Designing a Nanobody Against a Helical Surface of Gigaspora margarita Beta-Lactamase

A helical surface made largely of aromatic, aliphatic and very small side chains poses a problem of fit. It offers few charges to pair with, so a binder must cover nonpolar atoms closely without crowding them or stranding its own polar groups away from water. Here the surface belonged to a Gigaspora margarita protein annotated as a beta-lactamase, possibly a single domain of it, and the binder was a nanobody. Nothing was measured experimentally; all structures and binding effects were computational predictions.

Target sequence: MIAKDVKGLETYILFIEGATKAAAEDAFKNKNKLQNNELKNVYKIFDALSKSQFSFVKEIGNFYKGCFYHHSIGEYKKDKKKAIECFKIAANKDLTTKATTAKQQLTELKVPIENKIILYY

Starting nanobody: QVQLQESGGGLVQAGGSLRLSCVASGRSVSNDVMVWFRQAPGKERKFVAAIWGGQTPYAESVKGRFTISRDNAKNTVHLQMNSLKPEDTAVYYCHSIDLLSFKHYWGKGTQVTVSS

Modelled complex:
Amino acid sequence: MIAKDVKGLETYILFIEGATKAAAEDAFKNKNKLQNNELKNVYKIFDALSKSQFSFVKEIGNFYKGCFYHHSIGEYKKDKKKAIECFKIAANKDLTTKATTAKQQLTELKVPIENKIILYY
Amino acid sequence: QVQLQESGGGLVQAGGSLRLSCVASGRSVSNDVMVWFRQAPGKERKFVAAIWGGQTPYAESVKGRFTISRDNAKNTVHLQMNSLKPEDTAVYYCHSIDLLSFKHYWGKGTQVTVSS
């Protein structure tokens, strides 16, 4: 960090985004128990995180946004183009395990729909 | 209607202590991120401390002197301020963030004045 006093704002932002991420991941883990309005709020959280100035938070936000479009969660219809956009961003810098998972999803999405989808993940 | 009400501010000599409280009403804040900010005259609002999920990050300027804590039974967050310095003089604001709705709530602030 550049200066101690300037770090205060960055600490606040990172802590809020981290806590928000943790809460949203927990809600996503229990998504089968959520109603559509609750799922919309979870998506909005990941959408906000996908725009974070902290690359590892952005990675996680984009991964879960991609999941919403890849798996047709809630009112979010399957959209292969949007899923690929999100997973590419999530895979870009390899800062978290979600980058590895995003790369696996990109591989699956670029493979024609055939028996090759069983390729290991 | 959600409200945050700070208390515990006042005038204290350098080296002294104060304990701030922020009581929330209208909703439970037990799962919120709770934050203290402060704003000195003519300056921008600055982060002081936060609490959530067993973690309590602090601004470097207050680390070791201030302690944030929460009492969920009373829907309250506290800031224990020890070894106060004139540069700690500010209005202290309580801030809560509902992690499910992204709504942010602010208190009206409590004045802390530290004389030399």

Residues were numbered sequentially along each chain, without an antibody numbering scheme. In the starting model, the binder's Val35, Phe37, Phe47, His95 and Ile97 surrounded target Tyr12, with His95 donating or accepting a hydrogen bond. Binder Val33, Ala50, Trp52, Gln55 and Pro57 gathered around target Phe15, while Leu99 and Phe102 in the third binding loop (CDR3) reached target Thr20. A script chose the edits and applied each set to the best design so far, called the template.

Trial 1. Assuming the binder acquired Val33Asn, Ile51Pro and Leu99Gly, the predicted complex was far less stable. Val33 in CDR1 had touched target Phe15 and Ile16, Ile51 in CDR2 had grazed Phe15, and Leu99 had covered Ala19, Thr20 and Ala23. The variant could not be placed reliably. A polar amide, a backbone-restricting proline and the loss of a side chain were all plausible causes.

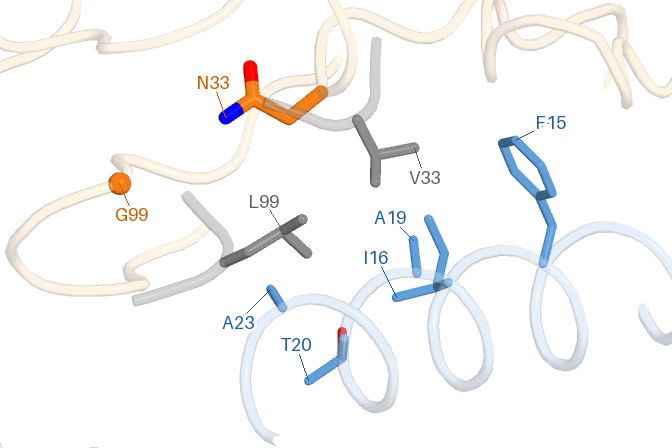
Leu99Gly and Val33Asn laid onto the earlier pose near target Phe15, Ile16 and Thr20, with old side chains gray, new ones orange and target residues blue. In every panel, a dashed line is a polar contact in that particular model; the text follows the consensus of the predictions, so the two can differ.

Trial 2. Put simply, Val35Arg with Leu100Arg was predicted to make the binder stick much less tightly. Val35 in CDR1 had rested against target Tyr12, and Leu100 in CDR3 had brushed Asn41 and Ile45. No dependable pose emerged, perhaps because a long, charged arginine could not occupy the valine's small nonpolar space.

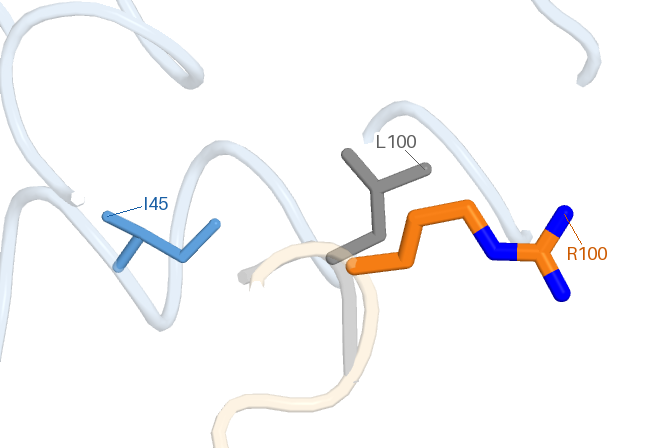
Leu100Arg laid onto the earlier pose beside target Ile45.

Trial 3. The Leu100Tyr and Phe102Tyr variant was computed to bind about as well as the template. Tyr100 only skimmed target Ile45, and Tyr102 traded the phenylalanine's firm contact with Thr20 for glancing ones with Ile16, Thr20 and Ala48. This edge of the interface apparently had room for phenolic rings but little use for them, and the template stayed unchanged.

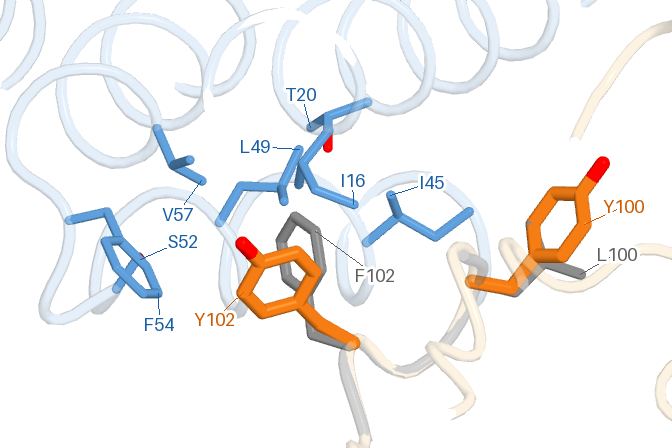
Phe102Tyr and Leu100Tyr near target Ile16, Thr20 and Ile45, with the old binder laid onto the new pose.

Trial 4. Our model suggested that Trp52Asn, Gln55Arg and Ile97Leu hindered recognition of the target. In CDR2, Trp52 had spanned target Phe15, Ala19 and Ala22, and Gln55 had met Phe15; Ile97 in CDR3 had touched Tyr12 and Ile16. The new pose was uncertain. Exchanging a broad ring for a small amide probably cost nonpolar coverage, although the other edits may have contributed.

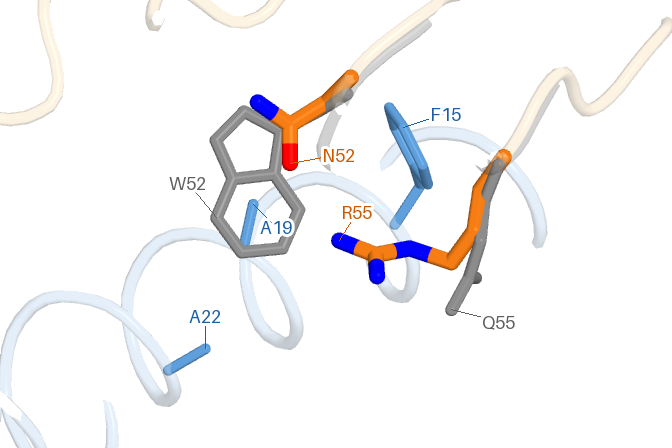
Trp52Asn and Gln55Arg beside target Phe15, Ala19 and Ala22.

Trial 5. Phe102Leu: a better binder, by prediction. The phenylalanine had leaned on target Thr20, whereas the leucine settled against Ile45, and binder Leu100 gained contact with Ala23. The smaller, branched side chain seemingly let CDR3 seat itself more closely. Because this edit came alone, it earned the credit, and it entered the template.

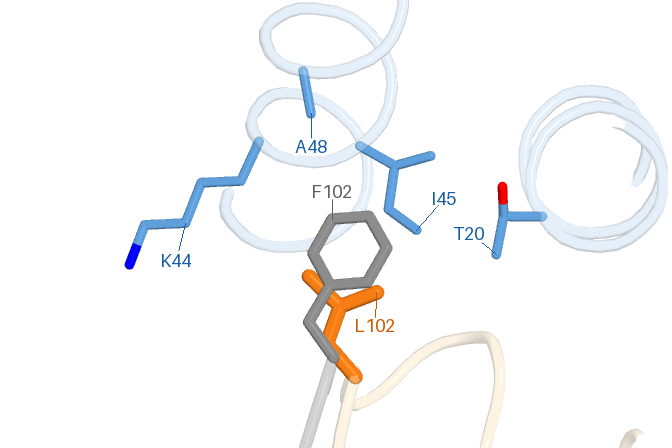
Phe102Leu among target Thr20, Lys44, Ile45 and Ala48.

Trial 6. The binder was changed by Trp52Arg, Ile97Phe and Leu102Phe, and what followed for predicted binding was impairment. Arg52 retained target Phe15 and Ala19 but lost Ala22, and Phe97 kept Ile16 but left Tyr12. Phe102 reached Thr20, Ile45 and Ala48, yet binder Leu100 came away from Ala23. Undoing the previous gain probably mattered, even though the ring at 102 touched more of the target than leucine had.

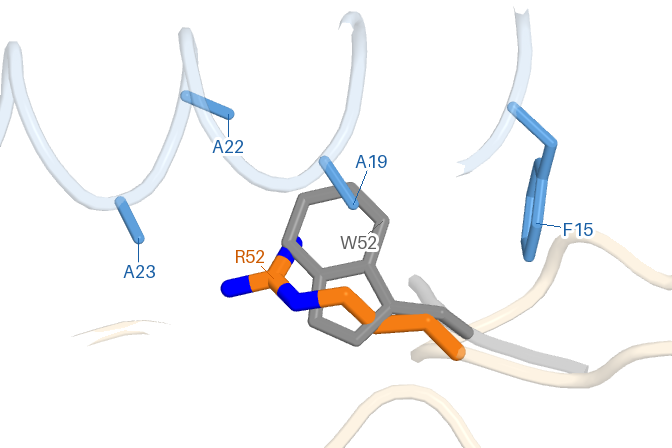
Trp52Arg facing target Phe15, Ala19, Ala22 and Ala23.

Trial 7. With Ile51Ser, Trp52Ala and Ser101Asp, the complex was expected to be much less stable. Ile51 and the CDR3 residue Ser101 had only grazed target Phe15 and Asn41, respectively, and the variant had no trustworthy pose. Removing the Trp52 ring from Phe15 and its neighboring alanines was a likely cause, though not an isolated one.

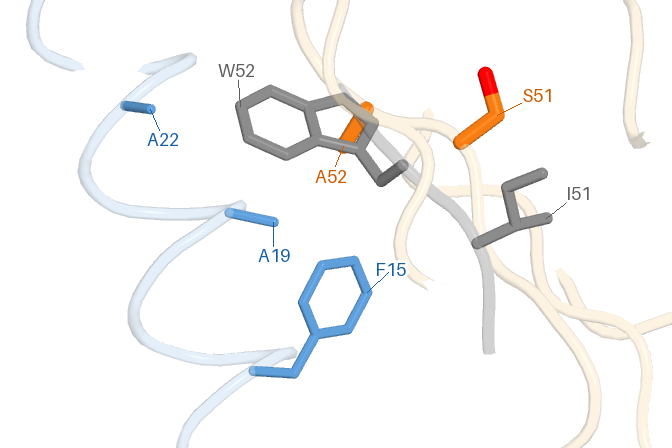
Trp52Ala and Ile51Ser near target Phe15, Ala19 and Ala22.

Trial 8. Val35Thr and Leu99Ile made the binder stick more tightly in the model. Thr35 still met target Tyr12, and Ile99 still covered Ala19, Thr20 and Ala23, while binder His95 and Ile97 ceased to press on Tyr12. These contacts did not explain the gain. Both edits roughly preserved side-chain size, and both were carried forward.

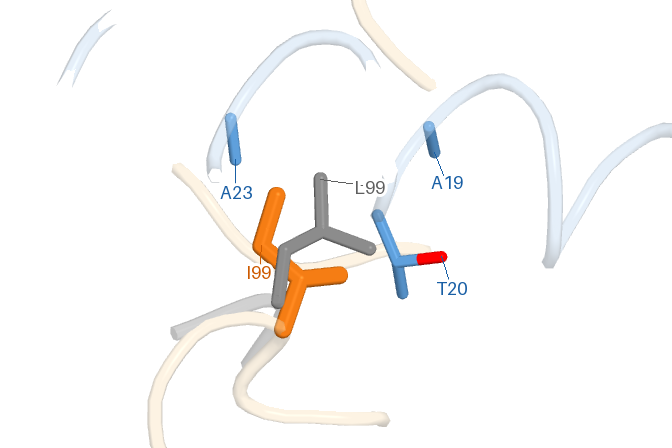
Leu99Ile against target Ala19, Thr20 and Ala23.

Trial 9. The Thr35Val and Ile51Pro variant was predicted to bind far worse. Thr35 had lain against target Tyr12 and Ile51 had scarcely reached Phe15; afterward, no convincing arrangement was found. Valine at 35 had been compatible with a defined pose before, so suspicion fell on Pro51, also present in trial 1. Proline lacks a backbone amide hydrogen and may have disturbed the strand leading into CDR2.

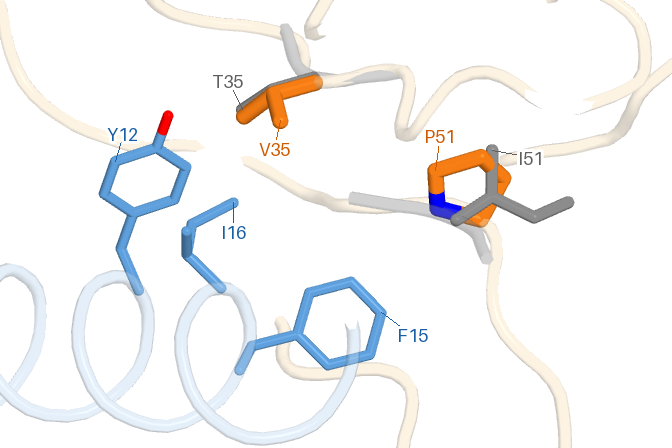
Thr35Val and Ile51Pro laid onto the earlier pose near target Tyr12, Phe15 and Ile16.

Trial 10. The calculations suggested that Val33Met, Pro57Leu and Leu100Ile severely hindered recognition. The original residues had touched target Phe15 and Ile16, Phe15, and Ala23, respectively, but the variant's placement was unresolved. Every replacement was nonpolar, so hydrophobicity alone was evidently insufficient; the longer side chains at 33 and 57 may have crowded Phe15.

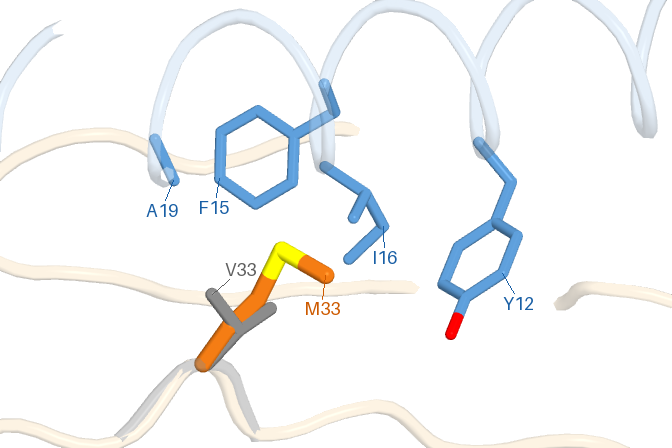
Val33Met laid onto the earlier pose beside target Tyr12, Phe15, Ile16 and Ala19.

Trial 11. Ala50Ile, Ile51Leu and Trp52Leu: a much worse binder, as modelled. These consecutive CDR2 positions had all bordered target Phe15, with Trp52 extending to Ala19 and Ala22. No reliable pose remained. Added bulk at 50 and the loss of a flat ring at 52 could each have spoiled the fit.

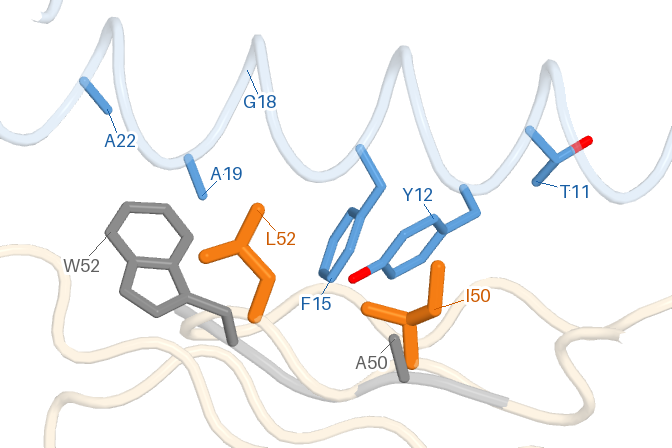
Trp52Leu and Ala50Ile laid onto the earlier pose around target Tyr12, Phe15 and Ala19.

Trial 12. The binder received Thr35Ile, Leu100Ile and Ser101Ala, and the computed result was a large impairment. Thr35 had contacted target Tyr12, Leu100 had contacted Ala23, and Ser101 had lightly met Asn41. The model could not settle the variant on the target. Isoleucine may have been too large at 35, or awkwardly branched at 100, where it had also appeared in trial 10.

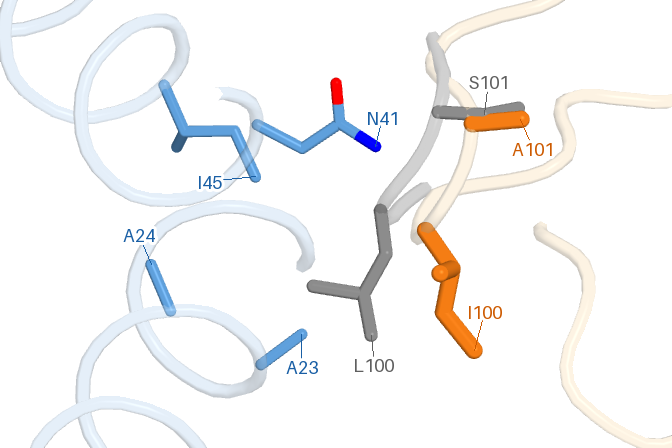
Leu100Ile and Ser101Ala laid onto the earlier pose near target Ala23, Asn41 and Ile45.

Trial 13. Once the binder acquired Ile51Arg and Pro57Gly, the modelled complex was far less stable. Pro57 had rested on target Phe15, which Ile51 only brushed, and the new pose was doubtful. Position 51 commonly faces into an antibody's core, where a charge would be costly, while glycine may have loosened CDR2.

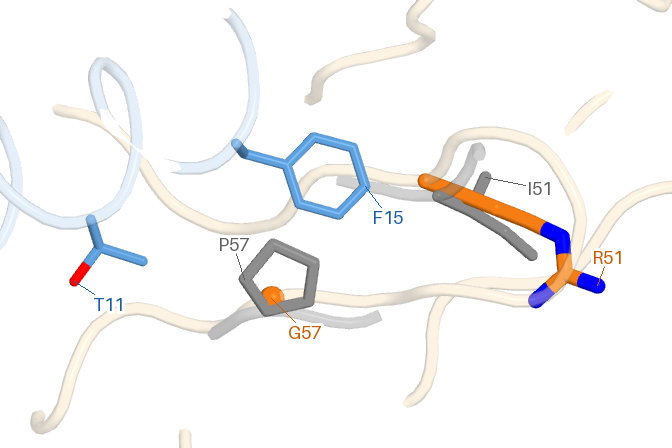
Pro57Gly and Ile51Arg near target Thr11 and Phe15.

Trial 14. In plain terms, Thr35Val, Pro57Ala and Ile99Leu were predicted to make the binder stick less tightly. Val35 kept target Tyr12, Ala57 kept Phe15, and Leu99 kept Ala19, Thr20 and Ala23; binder Phe47 even gained contact with Thr11. The contacts thus offered no explanation. The result agreed with trial 8 in favoring the Thr35 and Ile99 pair, although the edit at 57 complicated the comparison.

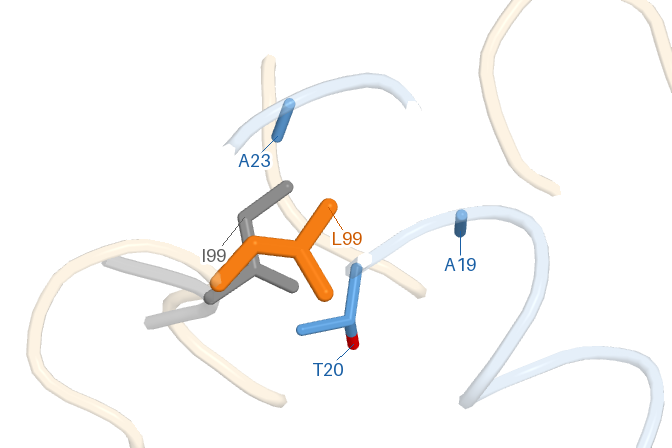
Ile99Leu beside target Ala19, Thr20 and Ala23.

Trial 15. The Val33Asn and Gln55Met variant bound much worse in the prediction. Both original residues had touched target Phe15, and Val33 had also met Ile16; the variant yielded no credible pose. As in trial 1, Asn33 would have pressed a polar group against hydrocarbon, making it the likelier culprit.

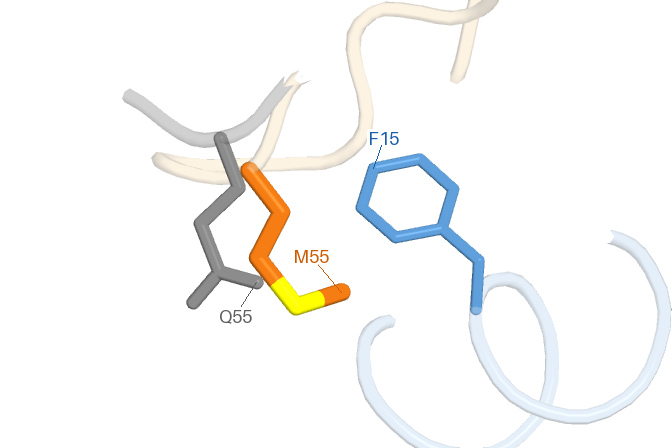
Gln55Met laid onto the earlier pose next to target Phe15.

Trial 16. Our model indicated that Val33Ile, Ala50Pro and Asp98Val enhanced recognition. Ile33 held target Phe15 and Ile16 and added Ala19, while Pro50 touched Tyr12 as well as the Phe15 that alanine had reached. Binder Pro57 gained Thr11, and Gln55 left Phe15. Position 98 in CDR3 had no lasting target contact before or after. Modest, compact enlargement may have filled gaps around the target's rings, and all three edits joined the template.

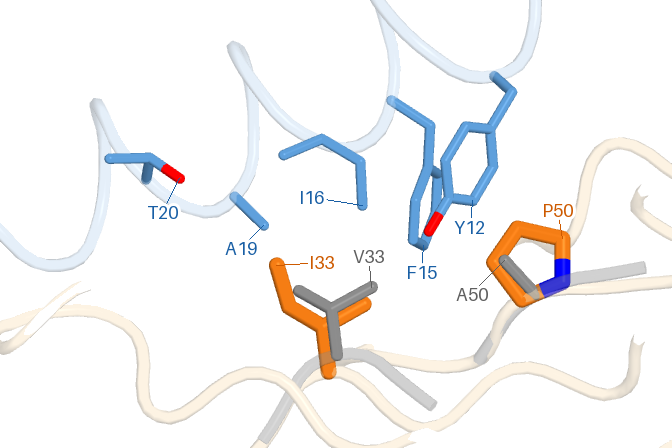
Val33Ile and Ala50Pro against target Tyr12, Phe15, Ile16 and Ala19.

Trial 17. Pro50Thr and Leu102Ala: a far worse binder, according to the computation. Thr50 retained target Phe15 but lost Tyr12, and Ala102 fell short of Ile45. Elsewhere, binder Ile33 lost Phe15, Phe47 lost Gly8, and Pro57 lost Thr11. Weakening two separate supports appeared to loosen the whole interface.

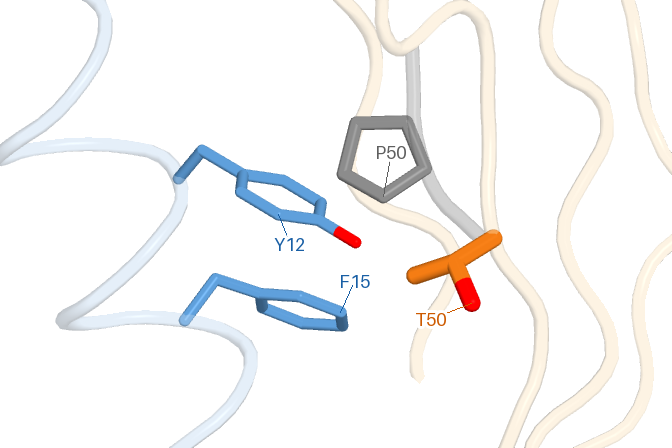
Pro50Thr beside target Tyr12 and Phe15.

Trial 18. The binder was changed by Trp52Phe, Pro57Ala and Ile97Phe, and what followed for predicted binding was enhancement. Phe52 kept target Phe15 and Ala19 but gave up Ala22, Ala57 kept Phe15 but released Thr11, and position 97 shifted from Ile16 to Thr20. Binder Gln55 regained Phe15, and Leu102 added Asn41. Ala57 and Phe97 had each appeared in a weaker variant, so their value probably depended on their neighbors. The three edits were kept together.

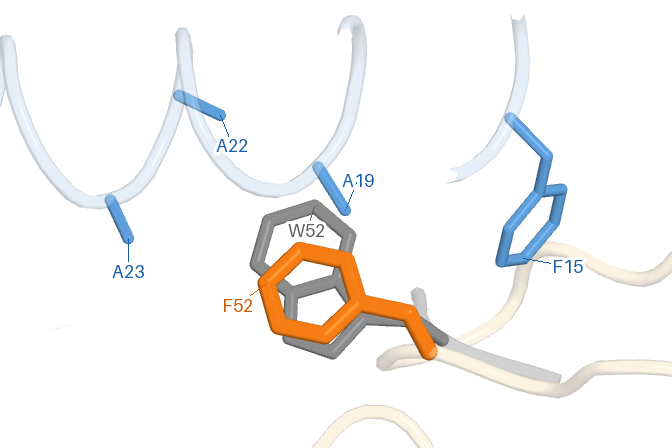
Trp52Phe facing target Phe15, Ala19, Ala22 and Ala23.

That last variant was the best overall, with a confidently modelled interface and far better predicted binding than the start. It carried Val33Ile, Val35Thr, Ala50Pro, Trp52Phe, Pro57Ala, Ile97Phe, Asp98Val, Leu99Ile and Phe102Leu.

Final nanobody: QVQLQESGGGLVQAGGSLRLSCVASGRSVSNDIMTWFRQAPGKERKFVAPIFGGQTAYAESVKGRFTISRDNAKNTVHLQMNSLKPEDTAVYYCHSFVILSLKHYWGKGTQVTVSS

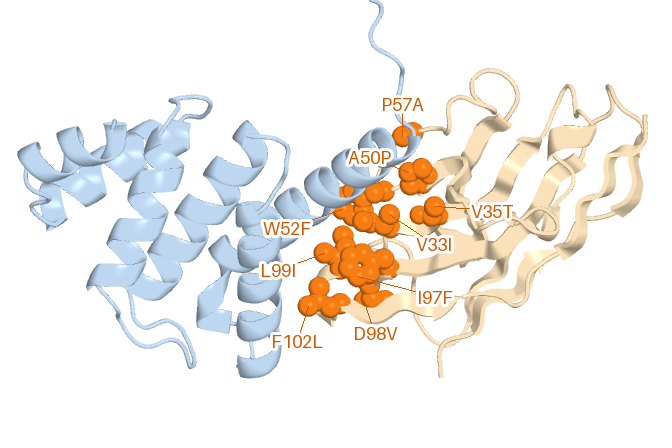
The final complex, with the target pale blue, the binder pale orange and side chains that differ from the start shown as orange spheres.

For this target, the predictions favored closely fitted, mostly nonpolar side chains. Target Tyr12 and Phe15 were enclosed by the binder's framework Phe37 and Phe47, compact Ile33 and Pro50, an aromatic ring at 52, and Gln55 and Ala57. In CDR3, Phe97 and Ile99 covered target Thr20, while Leu100 lay over Ala23 and Ala27 and hydrogen-bonded to Asn41 through the backbone. Leu102 met target Asn41, Lys44 and Ile45, and its advantage over phenylalanine was the only gain traced to a single edit.

The predictions also favored a small residue at binder position 35 and keeping Ile51. They disfavored variants with asparagine or methionine at 33, arginine or isoleucine at 35, a nonaromatic residue at 52, isoleucine at 100 or alanine at 102. Those edits always came with others, so each warning remained an inference.